# Antibody recognition of a Hyphomonadaceae excisionase

The surface that the antibody covers on this excisionase from Hyphomonadaceae is made of helices, short strands and their adjoining loops. The binder is an Fv, a pair of heavy and light variable domains. All structures and binding effects described here are computed, not measured.

Target sequence: MNTMTNNSQSTDSKLRPAFATIKDWVTISGISRSKTYELLNIGDLKAVRVGGRTLIDVEAGLDWLGQQPQWNGKS

Starting Fv: VH: EVQLVESGGGLVQPGGSLRLSCATSGFTDSIPYMSWVRQAPGKGLVWIGEVFSGGIGPNYTPSLKDQFTISRDNAKNTLYLQMNSLRAEDTAVYYCTRDGSSDGRNDYDALEYWGQGTLVTVSS VL: DIQMTQSPSSLSASVGDRVTITCRASQDISNYLNWYQQKPGKAPKLLIYYRSTLESGVPSRFSGSGSGTDFTFTISSLQPEDIATYYCQQTYDDYYTFGQGTKLEIK

Residues are numbered sequentially along each chain. Each mutant is built on and compared with the parent sequence, meaning the best design so far.

## CDR-H2 and its neighbouring loops

Weaker binding is computed for tyrosine in place of heavy Gly57 together with histidine in place of heavy Asp109. The substitutions add bulk to CDR-H2 and remove a negative charge from CDR-H3. Neither this mutant nor the starting Fv can be placed reliably on the target, so contacts cannot explain the difference.

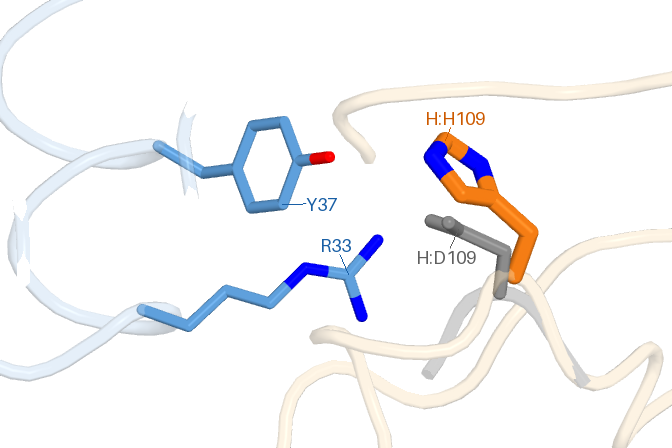
Histidine in place of heavy Asp109 near target Arg33 and Tyr37, with the old binder laid onto the new pose, the old side chain gray, the new one orange and target residues blue. Only one of the repeated predictions is pictured each time, with dashes for its possible hydrogen bonds; the text follows the consensus of the predictions, so the two can differ.

With aspartate in place of heavy Gly57, binding is expected to be reduced. The pose remains uncertain, but glycine allows backbone shapes that other residues resist, and the loop may miss that freedom.

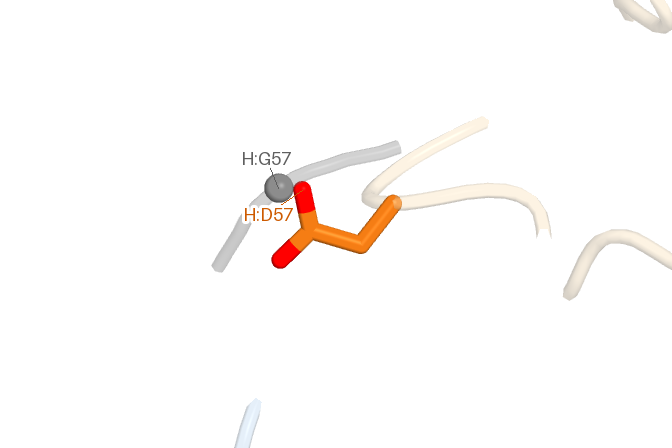
Aspartate in place of heavy Gly57, with no target residue near enough to draw.

Histidine in place of heavy Gly104, glutamine in place of heavy Arg105 and glutamate in place of light Tyr96 are together predicted to leave binding about the same. CDR-H3 and CDR-L3 shift toward negative charge without yielding a settled pose, and the parent sequence stays.

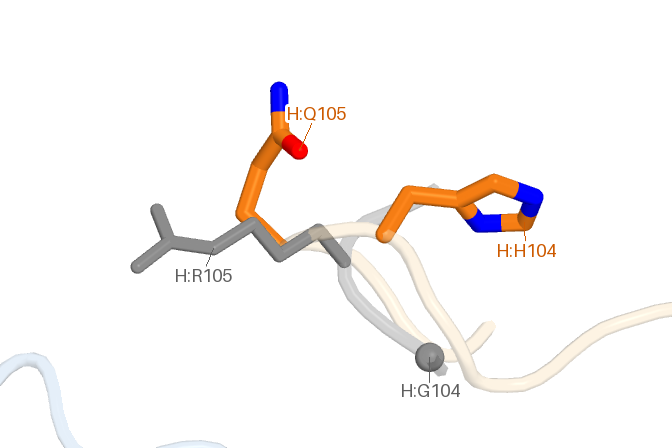
Histidine and glutamine in place of heavy Gly104 and Arg105, with the old binder laid onto the new pose and no target residue in range.

The model reports impaired binding for leucine in place of heavy Gly54, histidine in place of heavy Gly55 and tyrosine in place of heavy Asp103. All three enlarge a loop residue, but with no dependable pose their effects cannot be separated.

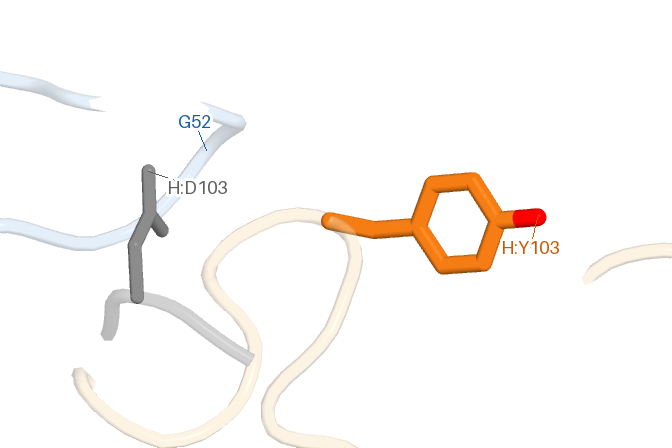
Tyrosine in place of heavy Asp103 near target Gly52, with the old binder laid onto the new pose.

For isoleucine in place of heavy Phe52, asparagine in place of light Asp93 and histidine in place of light Tyr96, computed binding is weaker. CDR-H2 gives up an aromatic ring and CDR-L3 an acid, though any contacts lost are unknown.

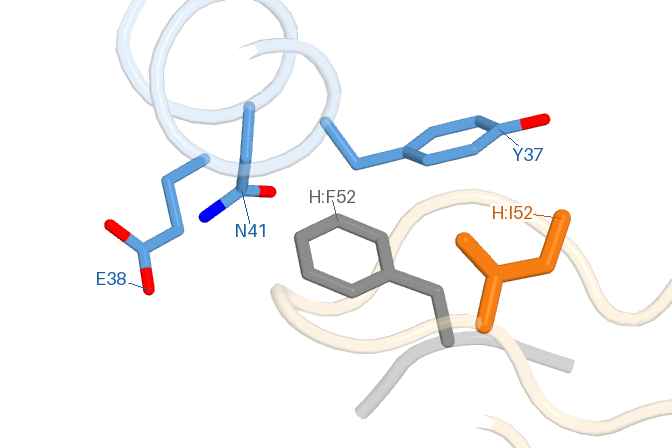
Isoleucine in place of heavy Phe52, beside target Tyr37, Glu38 and Asn41.

With isoleucine in place of heavy Gly57, predicted binding is reduced, and the complex is again ill defined. On the starting Fv, a hydrophobic side chain here fares worse than glycine, as the acidic one does.

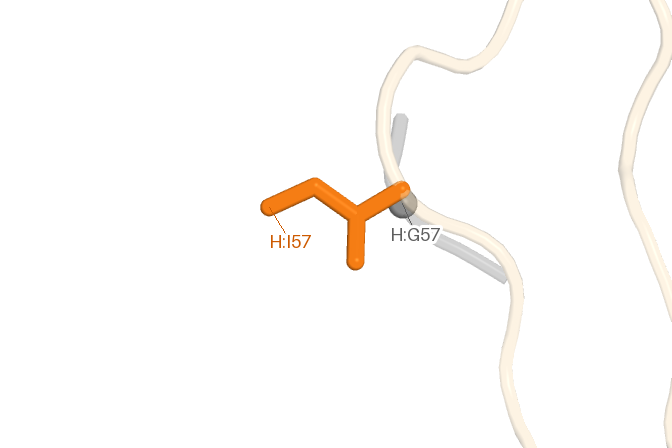
Isoleucine in place of heavy Gly57, with the old binder laid onto the new pose and no target residue in range.

## The target's helical face and its flanks

Glycine in place of heavy Phe52 is predicted to weaken binding. No reliable contacts are available, but this single substitution suggests that the ring is useful, whether for packing or for shaping CDR-H2.

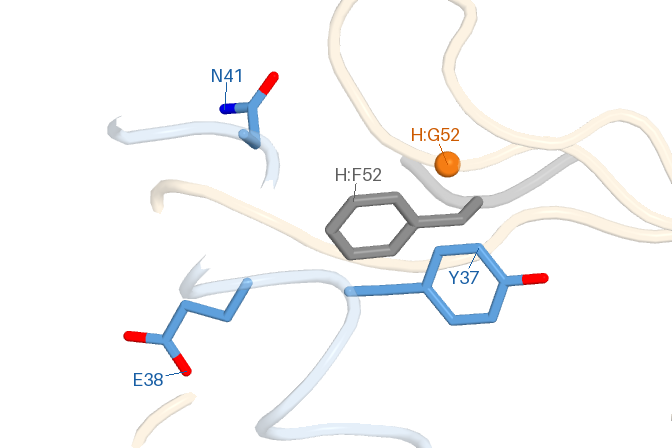
Glycine in place of heavy Phe52, beside target Tyr37, Glu38 and Asn41.

Modelling gives improved binding for phenylalanine in place of heavy Tyr33 combined with isoleucine in place of heavy Gly57. The Fv now adopts a well-defined pose. Heavy Phe33, in CDR-H1, rests against target Arg33, Ser34 and Tyr37, while heavy Ile57 only grazes target Arg49.

Since isoleucine alone is unfavourable, phenylalanine makes the difference in this pairing, although it is not tested by itself. It keeps the ring and drops a hydroxyl that may be awkward to bury against the helix. Both substitutions enter the parent sequence.

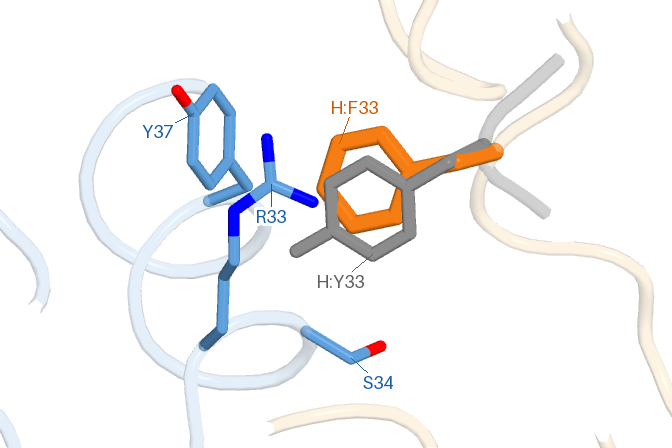
Phenylalanine in place of heavy Tyr33, with target Arg33, Ser34 and Tyr37.

Much weaker binding is computed for phenylalanine in place of light Tyr92 plus proline in place of light Asp93. In the parent sequence, the tyrosine lies against target Lys23 and the aspartate forms a salt bridge with target Arg53. The mutant has no settled pose. Proline both removes the charge and constrains CDR-L3, a plausible cause, but the missing hydroxyl may also count.

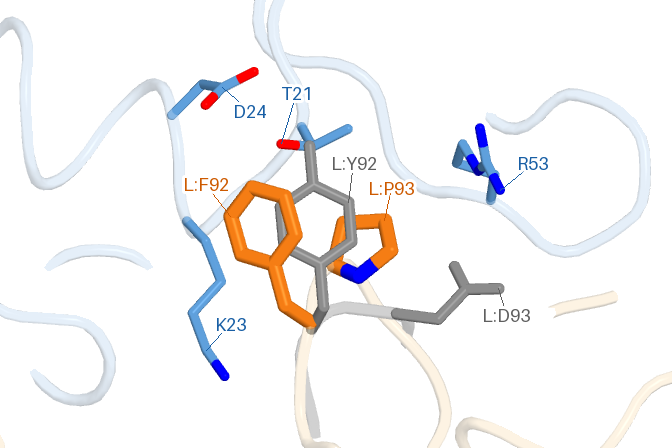
Phenylalanine and proline in place of light Tyr92 and Asp93, with target Thr21, Lys23, Asp24 and Arg53.

With serine in place of heavy Ile56 and aspartate in place of heavy Asn59, binding is expected to fall. Beforehand, the isoleucine contacts target Tyr37, Leu40 and Asn41, and the asparagine hydrogen-bonds to target Tyr37 and Arg49. Afterward the pose is uncertain. Serine offers less nonpolar surface and aspartate lacks the amide's hydrogen-bond donor, so either could be responsible.

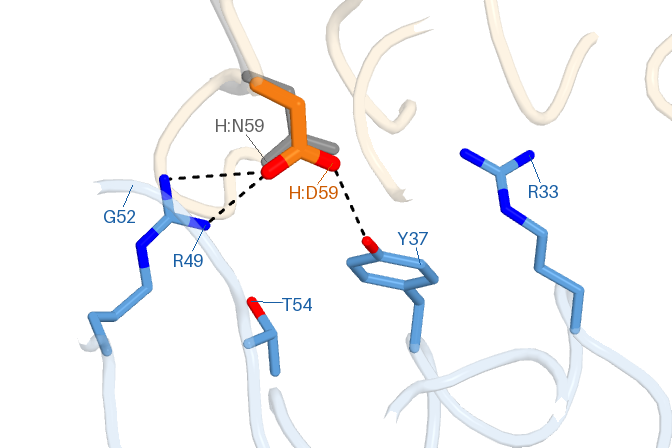
Aspartate in place of heavy Asn59, with target residues including Tyr37 and Arg49.

Tryptophan in place of heavy Glu50 is predicted to weaken binding. This CDR-H2 position trades a salt bridge with target Arg33 for packing against target Tyr37, and heavy Ile56 and Asn59 lose their own contacts with that tyrosine. Heavy Asp99 takes up a bridge to the arginine, and light Tyr95 reaches target Gly52. These gains apparently do not repay the lost acid and the disturbed neighbours.

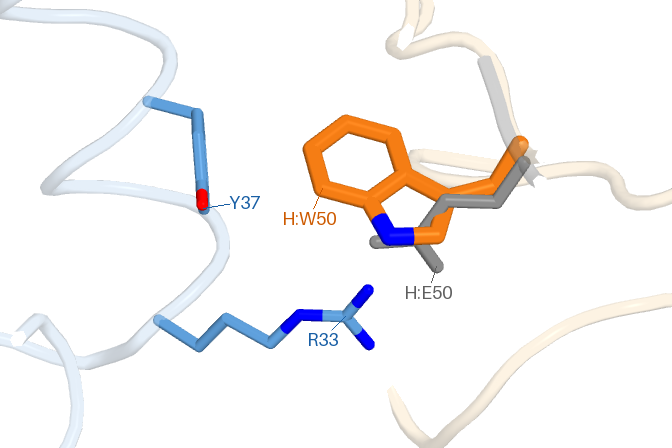
Tryptophan in place of heavy Glu50, with target Arg33 and Tyr37.

## CDR-L3 and the adjoining contacts

The model reports severely impaired binding for leucine in place of both heavy Phe33 and light Asp94. The parent's ring covers the target helix, while its aspartate lies along target Arg53 and hydrogen-bonds to the backbone of target Thr54. Leucine offers neither a flat face nor a polar tip, which may be why a defined pose disappears.

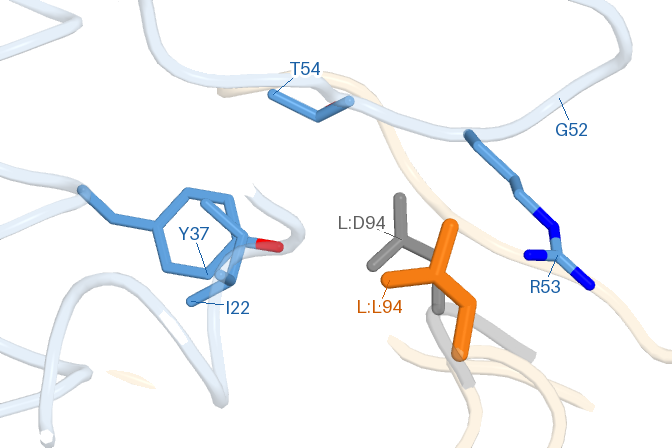
Leucine in place of light Asp94, with target residues including Arg53 and Thr54.

Tighter binding is computed for glutamate in place of light Asp94. Glutamate keeps the aspartate's contacts and adds packing against target Ile22 and Thr54, hydrogen bonds to the side chains of target Tyr37 and Thr54, and a salt bridge with target Arg49. Next door, light Tyr95 gains packing and a hydrogen bond at the backbone of target Gly52. An extra methylene seems to carry the same charge to partners beyond aspartate's reach. The substitution is carried forward.

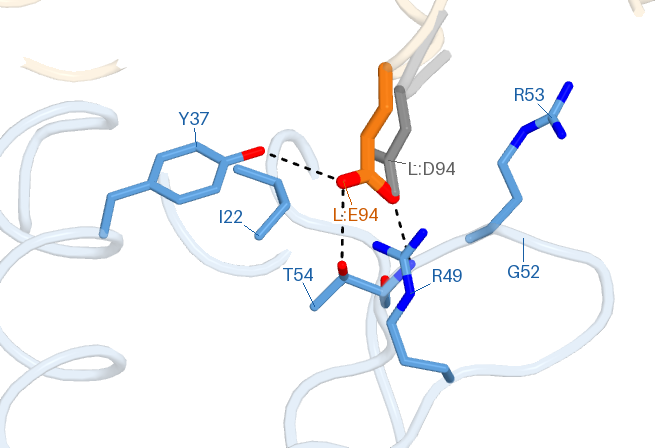
Glutamate in place of light Asp94, with target Ile22, Tyr37, Arg49, Gly52, Arg53 and Thr54.

With phenylalanine in place of heavy Asn59, histidine in place of light Tyr92 and glutamine in place of light Tyr95, predicted binding drops sharply. The mutant removes the amide that bonds to target Tyr37, shrinks the ring beside target Lys23 and deletes the ring over target Gly52 and Arg53. It cannot be placed reliably, and no single substitution can be blamed.

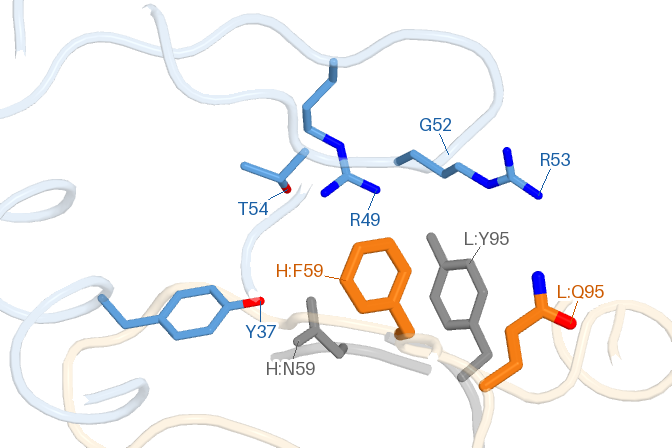
Phenylalanine in place of heavy Asn59 and glutamine in place of light Tyr95, with target residues including Tyr37, Gly52 and Arg53.

Glutamate in place of heavy Phe52, together with glutamine in place of light Tyr92, is predicted to weaken binding greatly. The parent's phenylalanine covers target Ser34, Tyr37 and Glu38, and its tyrosine meets target Lys23. Both rings go, and the pose becomes uncertain. Repulsion between the new acid and target Glu38 may add to the cost.

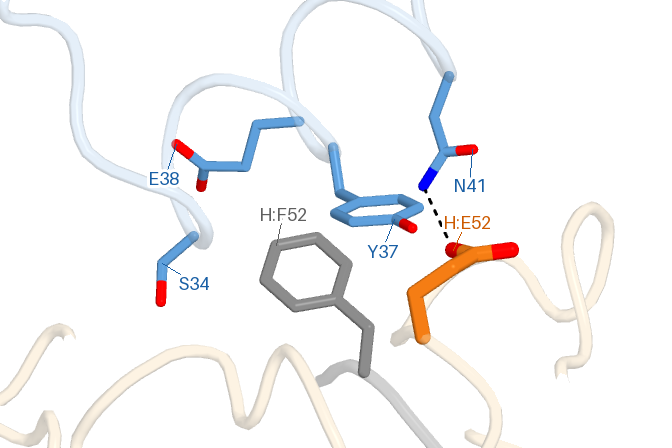
Glutamate in place of heavy Phe52, with target Ser34, Tyr37, Glu38 and Asn41.

Modelling gives strongly impaired binding for glycine in place of light Tyr32 with glutamine in place of light Glu94. Glycine removes the CDR-L1 ring that leans on target Lys23. Glutamine matches glutamate's length but cannot form its salt bridge with target Arg49. Either loss could account for the unsettled pose.

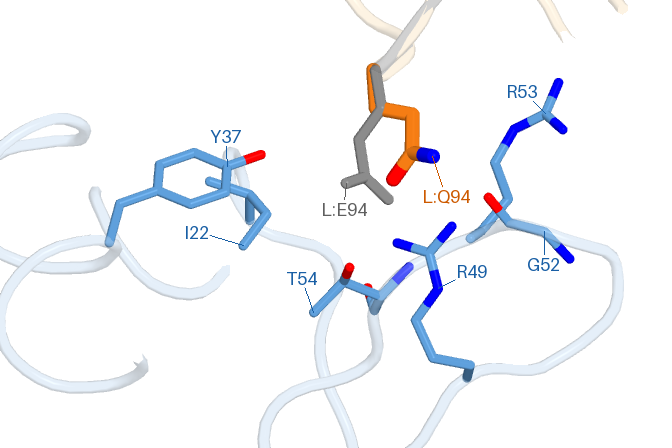
Glutamine in place of light Glu94, laid onto the parent's pose, with target residues including Arg49, Arg53 and Thr54.

## The rim of the interface

For serine in place of heavy Ile31 and tryptophan in place of light Tyr95, computed binding is tighter. Heavy position 31 makes no lasting target contact in either form. Tryptophan stays against target Arg53 but gives up the tyrosine's contacts with target Gly52. The backbone hydrogen bond from heavy Gly54 to target Asn41 also goes, as does the bridge from light Glu94 to target Arg49.

The contacts do not explain the gain, though a broader ring may suit the flat, charged end of arginine. Both substitutions join the parent sequence.

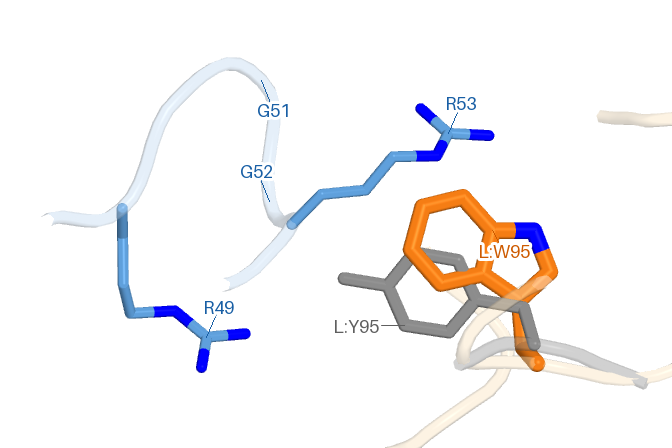
Tryptophan in place of light Tyr95, with target Arg49, Gly51, Gly52 and Arg53.

With leucine in place of heavy Pro58, glycine in place of light Asn31 and aspartate in place of light Ser52, binding is expected to be enhanced. None of these positions holds a steady target contact before or after, but heavy Ile57 now settles against target Tyr37. Removing the adjacent proline may let CDR-H2 adjust, although the light-chain substitutions could also contribute. All three are kept.

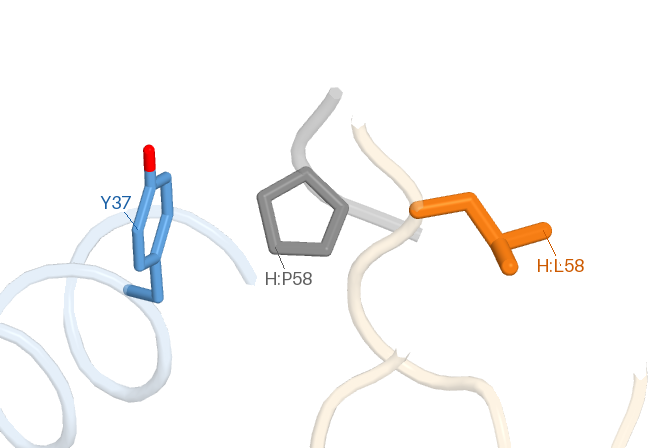
Leucine in place of heavy Pro58, with target Tyr37.

## The interface as a whole

This last mutant is the best design overall. It has a well-defined modelled interface and is predicted to bind far better than the starting Fv.

Final Fv: VH: EVQLVESGGGLVQPGGSLRLSCATSGFTDSSPFMSWVRQAPGKGLVWIGEVFSGGIILNYTPSLKDQFTISRDNAKNTLYLQMNSLRAEDTAVYYCTRDGSSDGRNDYDALEYWGQGTLVTVSS VL: DIQMTQSPSSLSASVGDRVTITCRASQDISGYLNWYQQKPGKAPKLLIYYRDTLESGVPSRFSGSGSGTDFTFTISSLQPEDIATYYCQQTYDEWYTFGQGTKLEIK

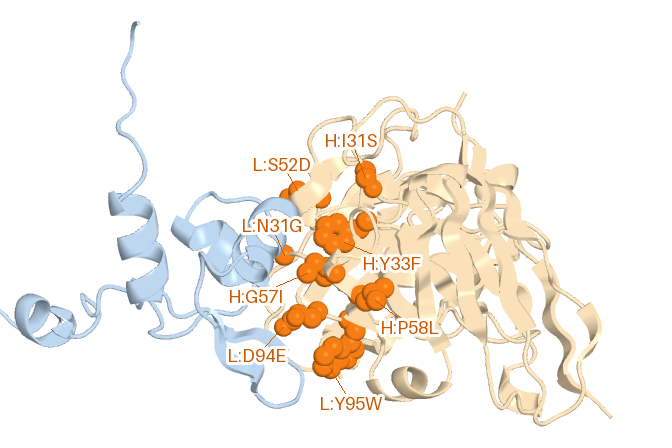
The whole final complex, with the target pale blue, the binder pale orange and side chains that differ from the start as orange spheres.

The predictions favour acids opposite the target's basic residues. In the final complex, heavy Glu50 and Asp109 pair with target Arg33, and heavy Asp109 also with target Lys23. Light Asp93 pairs with target Arg53, and light Glu94 once more with target Arg49. Reach appears to matter too, since glutamate outperforms aspartate at light position 94.

They also favour aromatic and nonpolar cover among those charges. Heavy Phe33, Phe52, Ile56 and Ile57 line the target helix from Arg33 to Asn41, light Tyr32 and Tyr92 lie against target Lys23, and light Trp95 covers target Gly52 and Arg53. Heavy Asn59 supplies a hydrogen bond to target Tyr37. Several of these preferences rest on combined substitutions and are correspondingly less certain.

The predictions argue against stripping the contacting rings, neutralising the CDR-L3 acids or putting a bulky ring at heavy position 50. They favour keeping this pattern of rings and acids while refining side-chain size and the neighbouring loop residues.